Side-chain substitutions in a minibinder against a DUF2935 protein

The target is a DUF2935 domain-containing protein from Bacillota.

Target sequence: MQFCYGEKNHIRILEEAEFWKRQESEHTVVIREIVTDLEDEFVNILKDYQRVLSATEASILQYIERLNRSCFTITPEIAENITYMIEITLKQSQTFIEFLNSMMKNSNAVKNNFAAPIVISHIIRESEYYVGIAKAYLNQVDCK

Starting binder sequence: SKEPLRQFMAFNAEFKAVIELFKLFIRKTKAALKAVQDSADAGSPAGKAEIAKLKNTIRRLKHALKILQAFYARSLAFEERMKRQ

Co-folded model of the target and the binder:
């Protein structure tokens, strides 16, 4: 109910998305710093995630600034745009989680690193938290 | 229900433990660096290479720790926001 057509809920989910996309982007750097011998295949994929996640975070921030200039008035068209943006961020987090699980399974450098399995498992749980709140928002958008 | 707040608090406690693990690794690596620097072979090509390797490892771990600490500070601020809602 709280997410139905409420300006506060739409703005709150944008703030969550901005926060977690920045986090996910920064985590791609942390992994590369702690796993100094990480295979080039995984290094390159993490660099691609860093670029995409940072770009998504910046786009969300720019959209929040646009809404701020219109005093956070939420029209049905703006709510649809927000919904679309959140759908994109949700899929990004889901594919990031899938990649991190695959890297944990397939990277010898990660498996042999004393810190990496613990750190990457923690990072996965952070992204899973965002997936949960994004799904909750999207499920409540259509309630009447 | 306090379930989302409990999950986030447990999450932040686990994250704090990760930060402490990084601090431990840095301390252990610094001890290893000092041991090589104090050895009879410190000035040899092999000793110099090992010193350079350990210094680089410390630098990278400190960079990662700085990123994690900044995130942890933001995450605690976010937890406090959840408590007020």

All structures and binding outcomes described here are computed predictions, and none is an experimental measurement.

Design 1. Should E14D be made in the starting binder, our first reference, recognition of the target is predicted to continue about unaltered. Glu14, in binder helix 1, lies against target His122 and forms a salt bridge with target Arg125. The shorter aspartate keeps the bridge but leaves the histidine, while binder Leu21 picks up target Ile118. Either acid seems able to supply the charge. The reference stands.

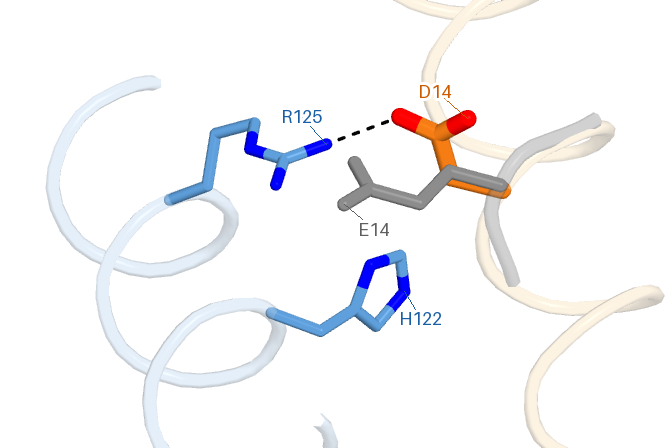
E14D beside target His122 and Arg125, with the old side chain in gray, the new one in orange and target residues in blue. The close-ups each come from a single predicted structure, whose polar contacts are dashed; the text goes by what most predictions agree on, which may be fewer bonds.

Design 2. As for F8I, the modelled binder ends up binding about as well as before. Phe8 in binder helix 1 rests against target Trp20 and Tyr129, whereas isoleucine reaches only the tryptophan. A smaller hydrophobic group appears sufficient at this aromatic patch, but it offers no advantage and is not kept.

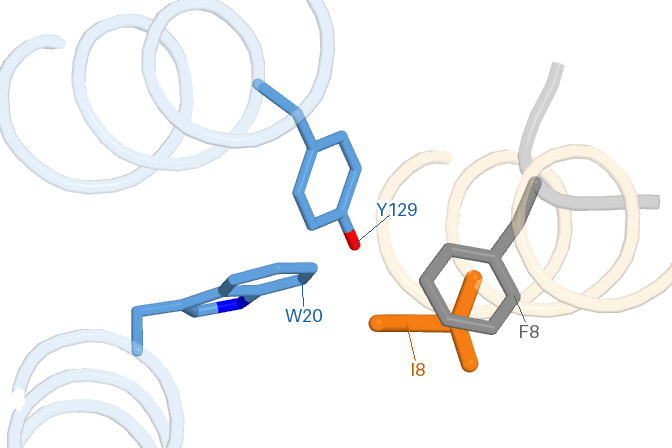
F8I with target Trp20 and Tyr129.

Design 3. Versus the reference, the F78Y variant is predicted to be an equally good binder. Phe78 in binder helix 2 leans on target Glu16. Tyrosine keeps that contact, adds a hydrogen bond to the same glutamate and reaches target Phe19, while binder Phe71 shifts from target Glu126 to Glu26. The new bond may only repay the cost of taking water away from the polar groups. Phe78 stays.

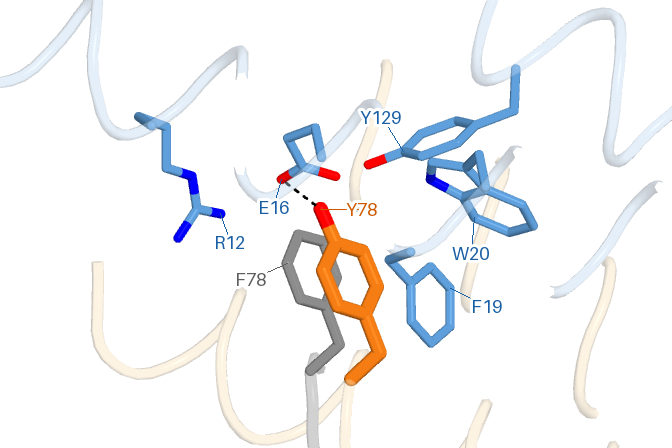
F78Y among target Arg12, Glu16, Phe19, Trp20 and Tyr129.

Design 4. For F11T, the predicted direction of binding is downward. Phe11 in binder helix 1 lies across target Arg125 and Glu126. The threonine variant cannot be placed reliably on the target, so its contacts are unknown. A plausible inference is that a small polar side chain cannot replace the broad surface of the ring. The reference keeps Phe11.

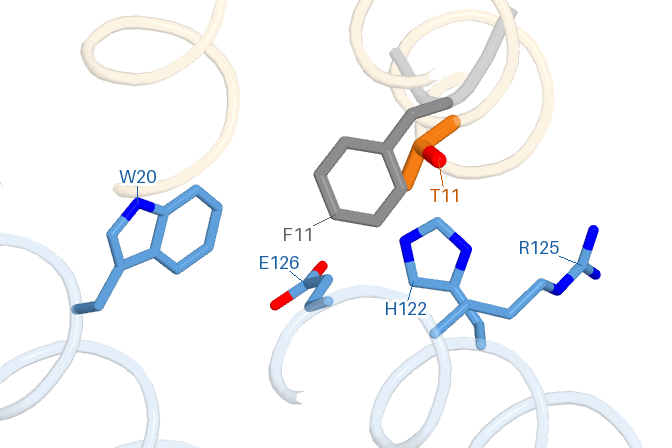
F11T, laid onto the earlier design's pose, with target Trp20, His122, Arg125 and Glu126.

Design 5. F8L, compared with the reference, is predicted to preserve affinity. Like isoleucine, leucine holds on to target Trp20 and gives up Tyr129. Elsewhere, binder Met82 meets target Arg12, and binder Phe71 parts from target Glu126. This again suggests that position 8 does not need a ring. The reference is unchanged.

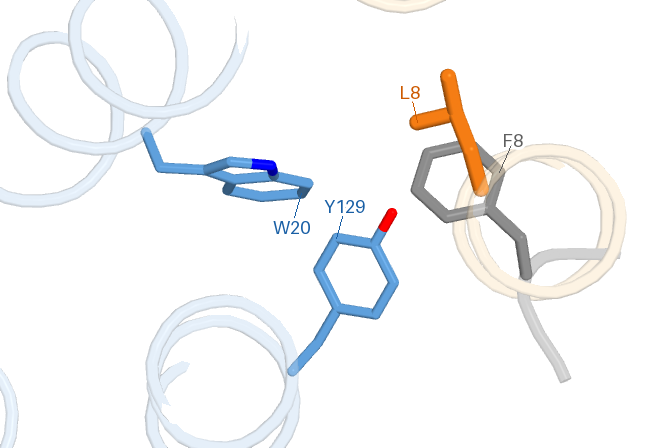
F8L with target Trp20 and Tyr129.

Design 6. The I67L variant's engagement with the target is expected to remain steady. Ile67 in binder helix 2 sits on target Val30, and leucine touches Val29 as well. Both isomers offer a nonpolar surface to nonpolar valines, which probably makes them interchangeable here. Ile67 is retained.

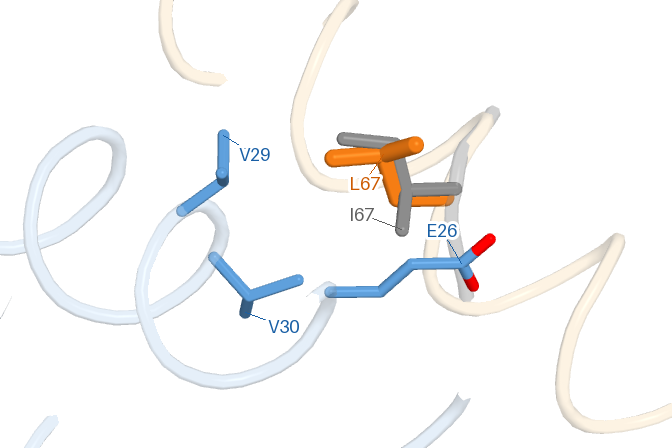
I67L near target Glu26, Val29 and Val30.

Design 7. Should Q85E be made, predicted recognition of the target stays much the same. Gln85, in the loop at the binder's C-terminus, only grazes target Arg12, and glutamate turns this into a salt bridge. An ion pair at a chain end is often mobile and exposed to water, which may explain the lack of benefit. The substitution is set aside.

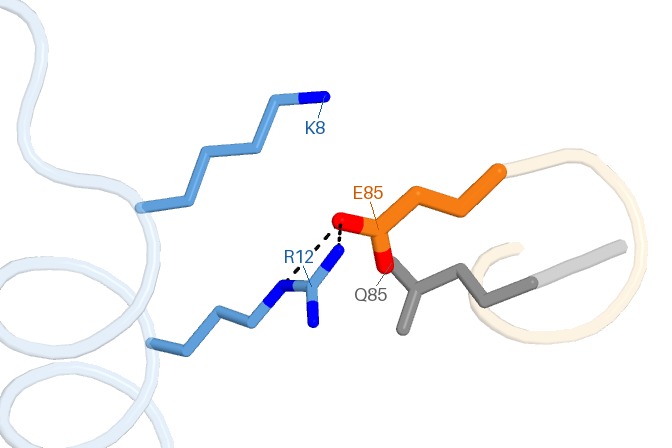
Q85E with target Lys8 and Arg12.

Design 8. With I67R, the binder ends up with about the same computed affinity. Where isoleucine touches target Val30, arginine lies along Val29 and Val30 and forms a salt bridge with target Glu33. Binder Arg74 meanwhile loses its hydrogen bond to target Gln23. The hydrocarbon stem of arginine seems to stand in for a hydrophobic residue, and the polar gain and loss may cancel. The reference stands.

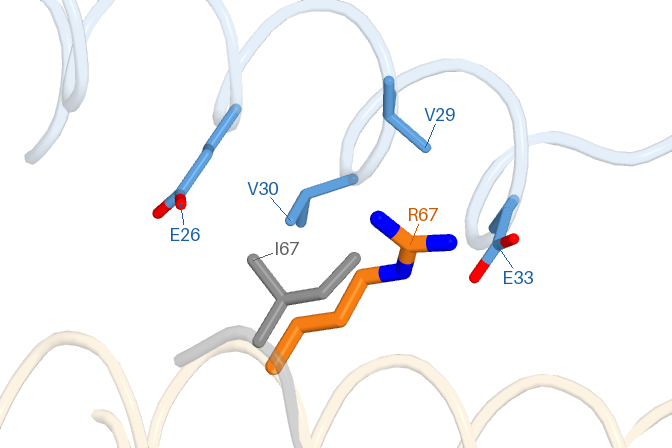
I67R with target Glu26, Val29, Val30 and Glu33.

Design 9. Versus the reference, the F71Q variant is predicted to be by far the stronger binder. Phe71 in binder helix 2 presses a nonpolar ring against polar target residues, Gln23 and Glu126. Glutamine fits against target Gln23 and Glu26, and it hydrogen bonds to the Gln23 backbone, to Glu26 and to His27. Its amide can both donate and accept, so it probably satisfies groups that the ring merely covers. Further away, binder Glu14 gains a hydrogen bond to target His122 and binder Leu61 meets target Ile34, while binder Phe11 and Phe22 lose target Glu126 and Val119, respectively. F71Q is carried forward in the new reference.

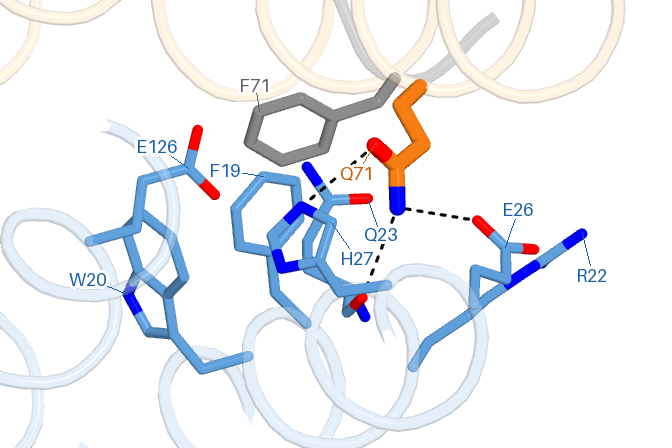
F71Q and the surrounding target residues, including Gln23, Glu26, His27 and Glu126.

Design 10. For F15H, predicted binding moves in neither direction. Phe15 in binder helix 1 rests on target His122, while histidine only brushes His122 and Glu126. Binder Phe11, Leu21 and Phe22 gain contacts with target Glu126, Ala115 and Val119, respectively, which may offset the looser local fit. Binder Gln7 loses target Met1. The substitution is not kept.

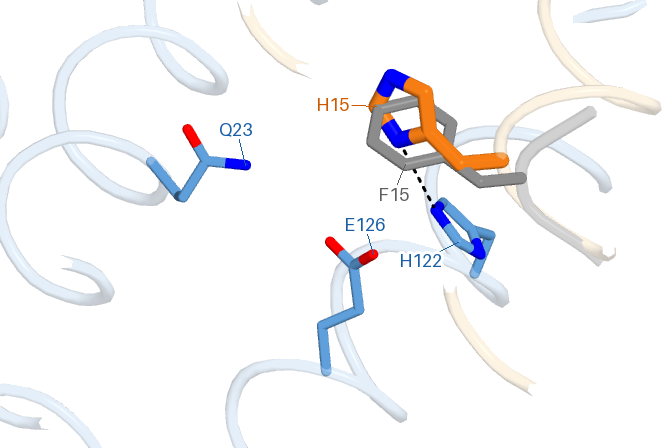
F15H with target Gln23, His122 and Glu126.

Design 11. F8V, compared with the reference, is predicted to preserve affinity. In this reference, binder Phe8 touches target Phe19, Trp20 and Tyr129, and valine retains only Tyr129. Binder Phe11 exchanges target Arg125 for Trp20, perhaps covering the vacated surface. Position 8 thus appears to accept hydrophobic side chains of several sizes. Phe8 stays.

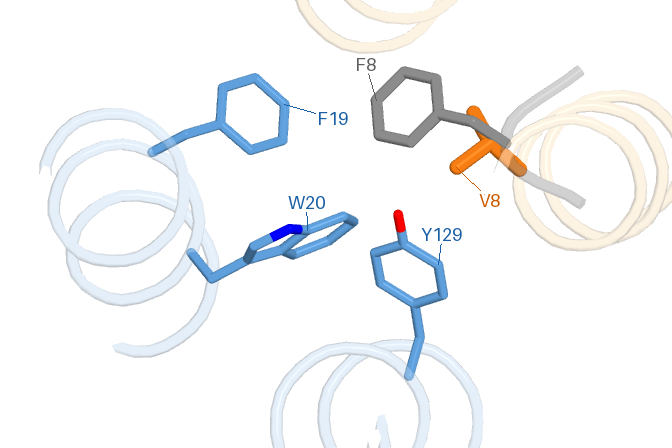
F8V with target Phe19, Trp20 and Tyr129.

Design 12. The Q71R variant's engagement with the target is expected to fade. Arginine still contacts target Gln23 and hydrogen bonds to His27, and it adds a salt bridge with target Glu126. However, it gives up glutamine's hydrogen bonds to the Gln23 backbone and Glu26. The geometry of the amide seems to matter more here than a complementary charge. Gln71 remains.

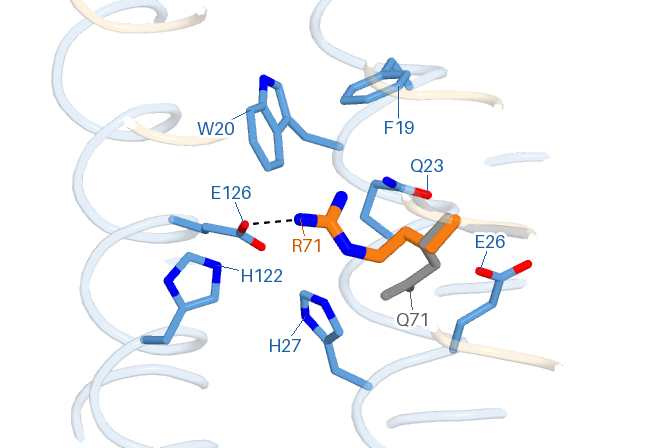
Q71R among target residues including Gln23, Glu26, His27 and Glu126.

Design 13. Should P4M be made, recognition of the target is expected to continue as before. Pro4, early in binder helix 1, skims target Gln2, Tyr5 and Tyr129. Methionine reaches target Ile133, while binder Gln7 and Glu14 lose their packing against target Met1 and His122, respectively. This looks like an even trade of minor contacts, and it is not carried forward.

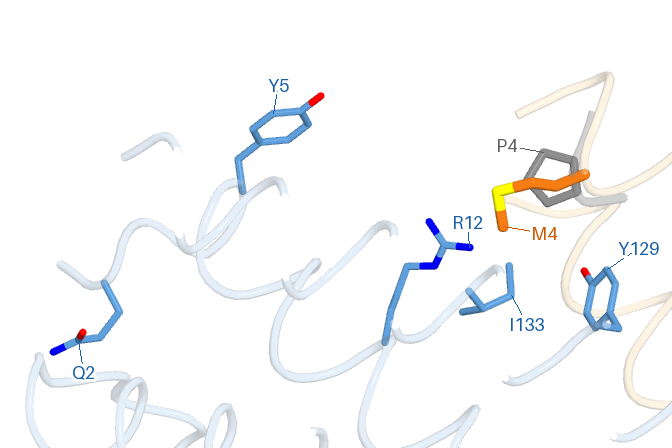
P4M with target Gln2, Tyr5, Arg12, Tyr129 and Ile133.

Design 14. As for R60T, the modelled binder ends up binding worse. Arg60 in binder helix 2 lies against target Glu33 and Thr36, forms a salt bridge with Glu33, and hydrogen bonds to the target backbone at Arg32 and Thr36. Threonine touches only Glu33 and bonds to its backbone. Binder Glu14 also loses its packing against target His122. The likely cause of the decline is that a short, neutral side chain lacks both the reach and the charge of arginine. Arg60 is retained.

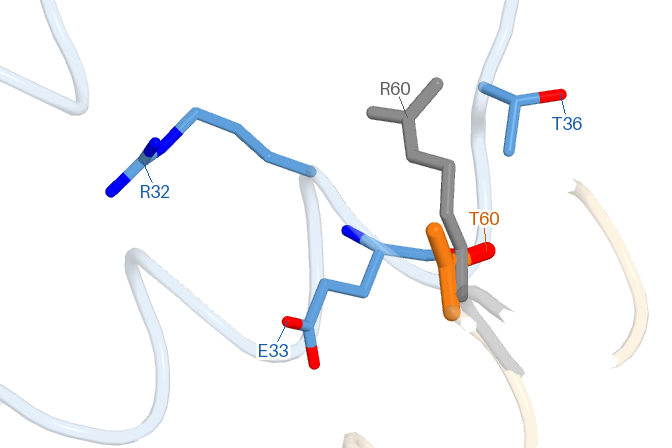
R60T with target Arg32, Glu33 and Thr36.

Design 15. Versus the reference, the F78K variant is predicted to be the stronger binder. Binder Phe78 lies against target Glu15, Glu16 and Phe19, a largely acidic setting for an uncharged ring. Lysine keeps the Phe19 contact and forms a salt bridge with Glu16. Since tyrosine's neutral hydrogen bond brings no gain in the starting binder, the positive charge is a reasonable explanation. Shifts in binder helix 1 may also contribute: Phe11 gains target Trp20, His122 and Glu126, while binder Gln7 loses target Met1 and Tyr129 and binder Phe8 loses target Phe19. The reference now carries F71Q/F78K.

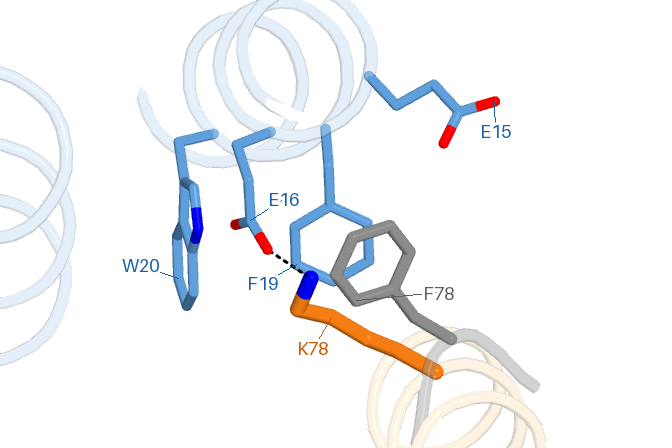
F78K with target Glu15, Glu16, Phe19 and Trp20.

Design 16. For Q71M, the computed direction of binding is downward. Methionine fits against target Gln23, Glu26 and His27 but makes none of glutamine's hydrogen bonds. Binder Phe11 also trades target Trp20, His122 and Glu126 for Tyr129, and binder Gln7 and Phe25 gain target Tyr129 and Asn113, respectively. Because methionine is close to glutamine in size, the result suggests that filling this site is not enough without polar bonding. Gln71 stays.

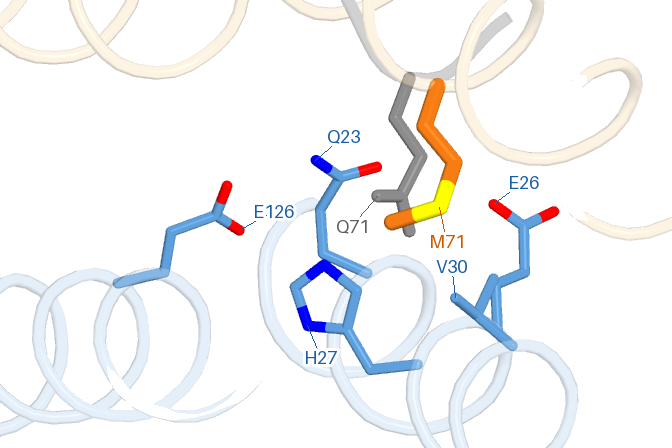
Q71M with target Gln23, Glu26, His27, Val30 and Glu126.

Design 17. H63K, compared with the reference, is predicted to preserve affinity. His63 in binder helix 2 hydrogen bonds to target Glu33, whereas lysine lies against that residue and forms a salt bridge. The glutamate already pairs with binder Arg60 in the reference, so further positive charge may add little. The reference stands.

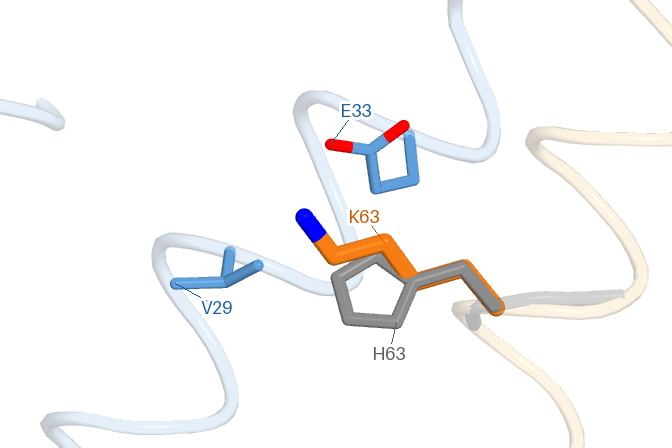
H63K with target Val29 and Glu33.

Design 18. The P4M variant, now built on F71Q/F78K, is expected to hold steady in its engagement with the target. Proline and methionine alike make only glancing contact with target Tyr129, and binder His63 loses its hydrogen bond to target Glu33. Position 4 appears peripheral in both backgrounds, and Pro4 is kept.

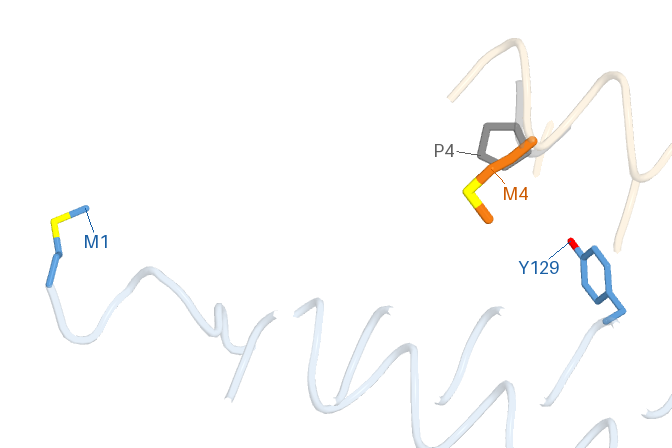
P4M with target Met1 and Tyr129.

Design 19. Should I67N be made, recognition of the target is predicted to deteriorate sharply. Binder Ile67 here covers target Glu26, Val29 and Val30, while asparagine hardly reaches the valines. Binder Glu14 and His63 lose their hydrogen bonds to target His122 and Glu33, respectively, and binder Ala64 leaves target Ile34. Given that leucine and arginine are tolerated in the starting binder, the requirement is probably enough hydrocarbon to cover the valines, which the short, polar asparagine lacks. Ile67 is retained.

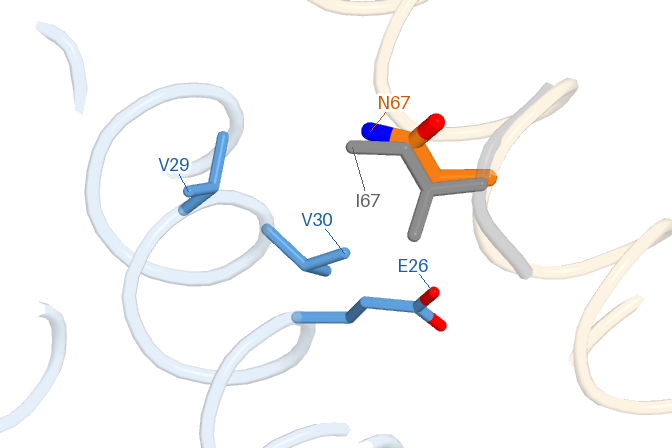
I67N with target Glu26, Val29 and Val30.

The best design overall is design 15, which carries F71Q/F78K. It is predicted to bind far better than the starting binder, and its interface is modelled with confidence.

Final binder sequence: SKEPLRQFMAFNAEFKAVIELFKLFIRKTKAALKAVQDSADAGSPAGKAEIAKLKNTIRRLKHALKILQAQYARSLAKEERMKRQ

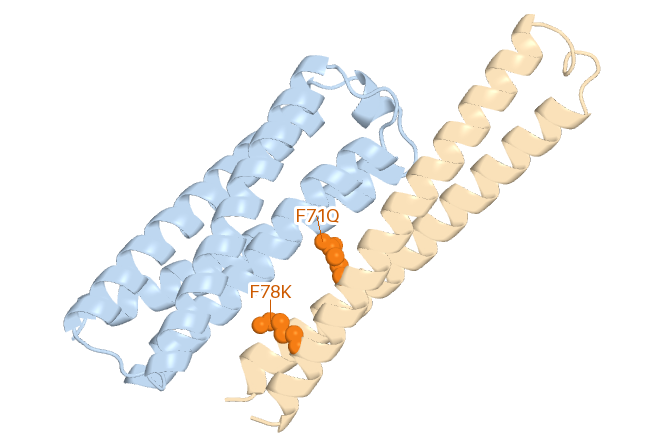
The whole final complex, with the target in pale blue, the binder in pale orange and the F71Q/F78K side chains as orange spheres.

For this target, the predictions favor a binder whose helix 2 matches polar and nonpolar patches in turn. Position 71 does best with glutamine, which hydrogen bonds to target Glu26, His27 and the Gln23 backbone. Long, positive side chains suit positions 60 and 78, opposite target Glu33 and Glu16. Position 67 calls for a substantial hydrocarbon surface over target Val29 and Val30. In binder helix 1, the predictions favor keeping the ring of Phe11, which lies against target Trp20, His122 and Glu126. The final model also sets binder Val18, Leu21, Phe22 and Phe25 against the target's hydrophobic Ile34, Phe114, Ala115, Ile118 and Val119, and pairs binder Arg74 with target Glu26, although no substitution tests these positions.

The choices to avoid, by the same predictions, are phenylalanine, methionine or arginine at binder position 71, and short polar side chains at 11, 60 and 67. Binder positions 4, 8, 14, 15, 63 and 85 tolerate the substitutions tried, and an added salt bridge at 63, 67 or 85 brings no predicted gain in affinity.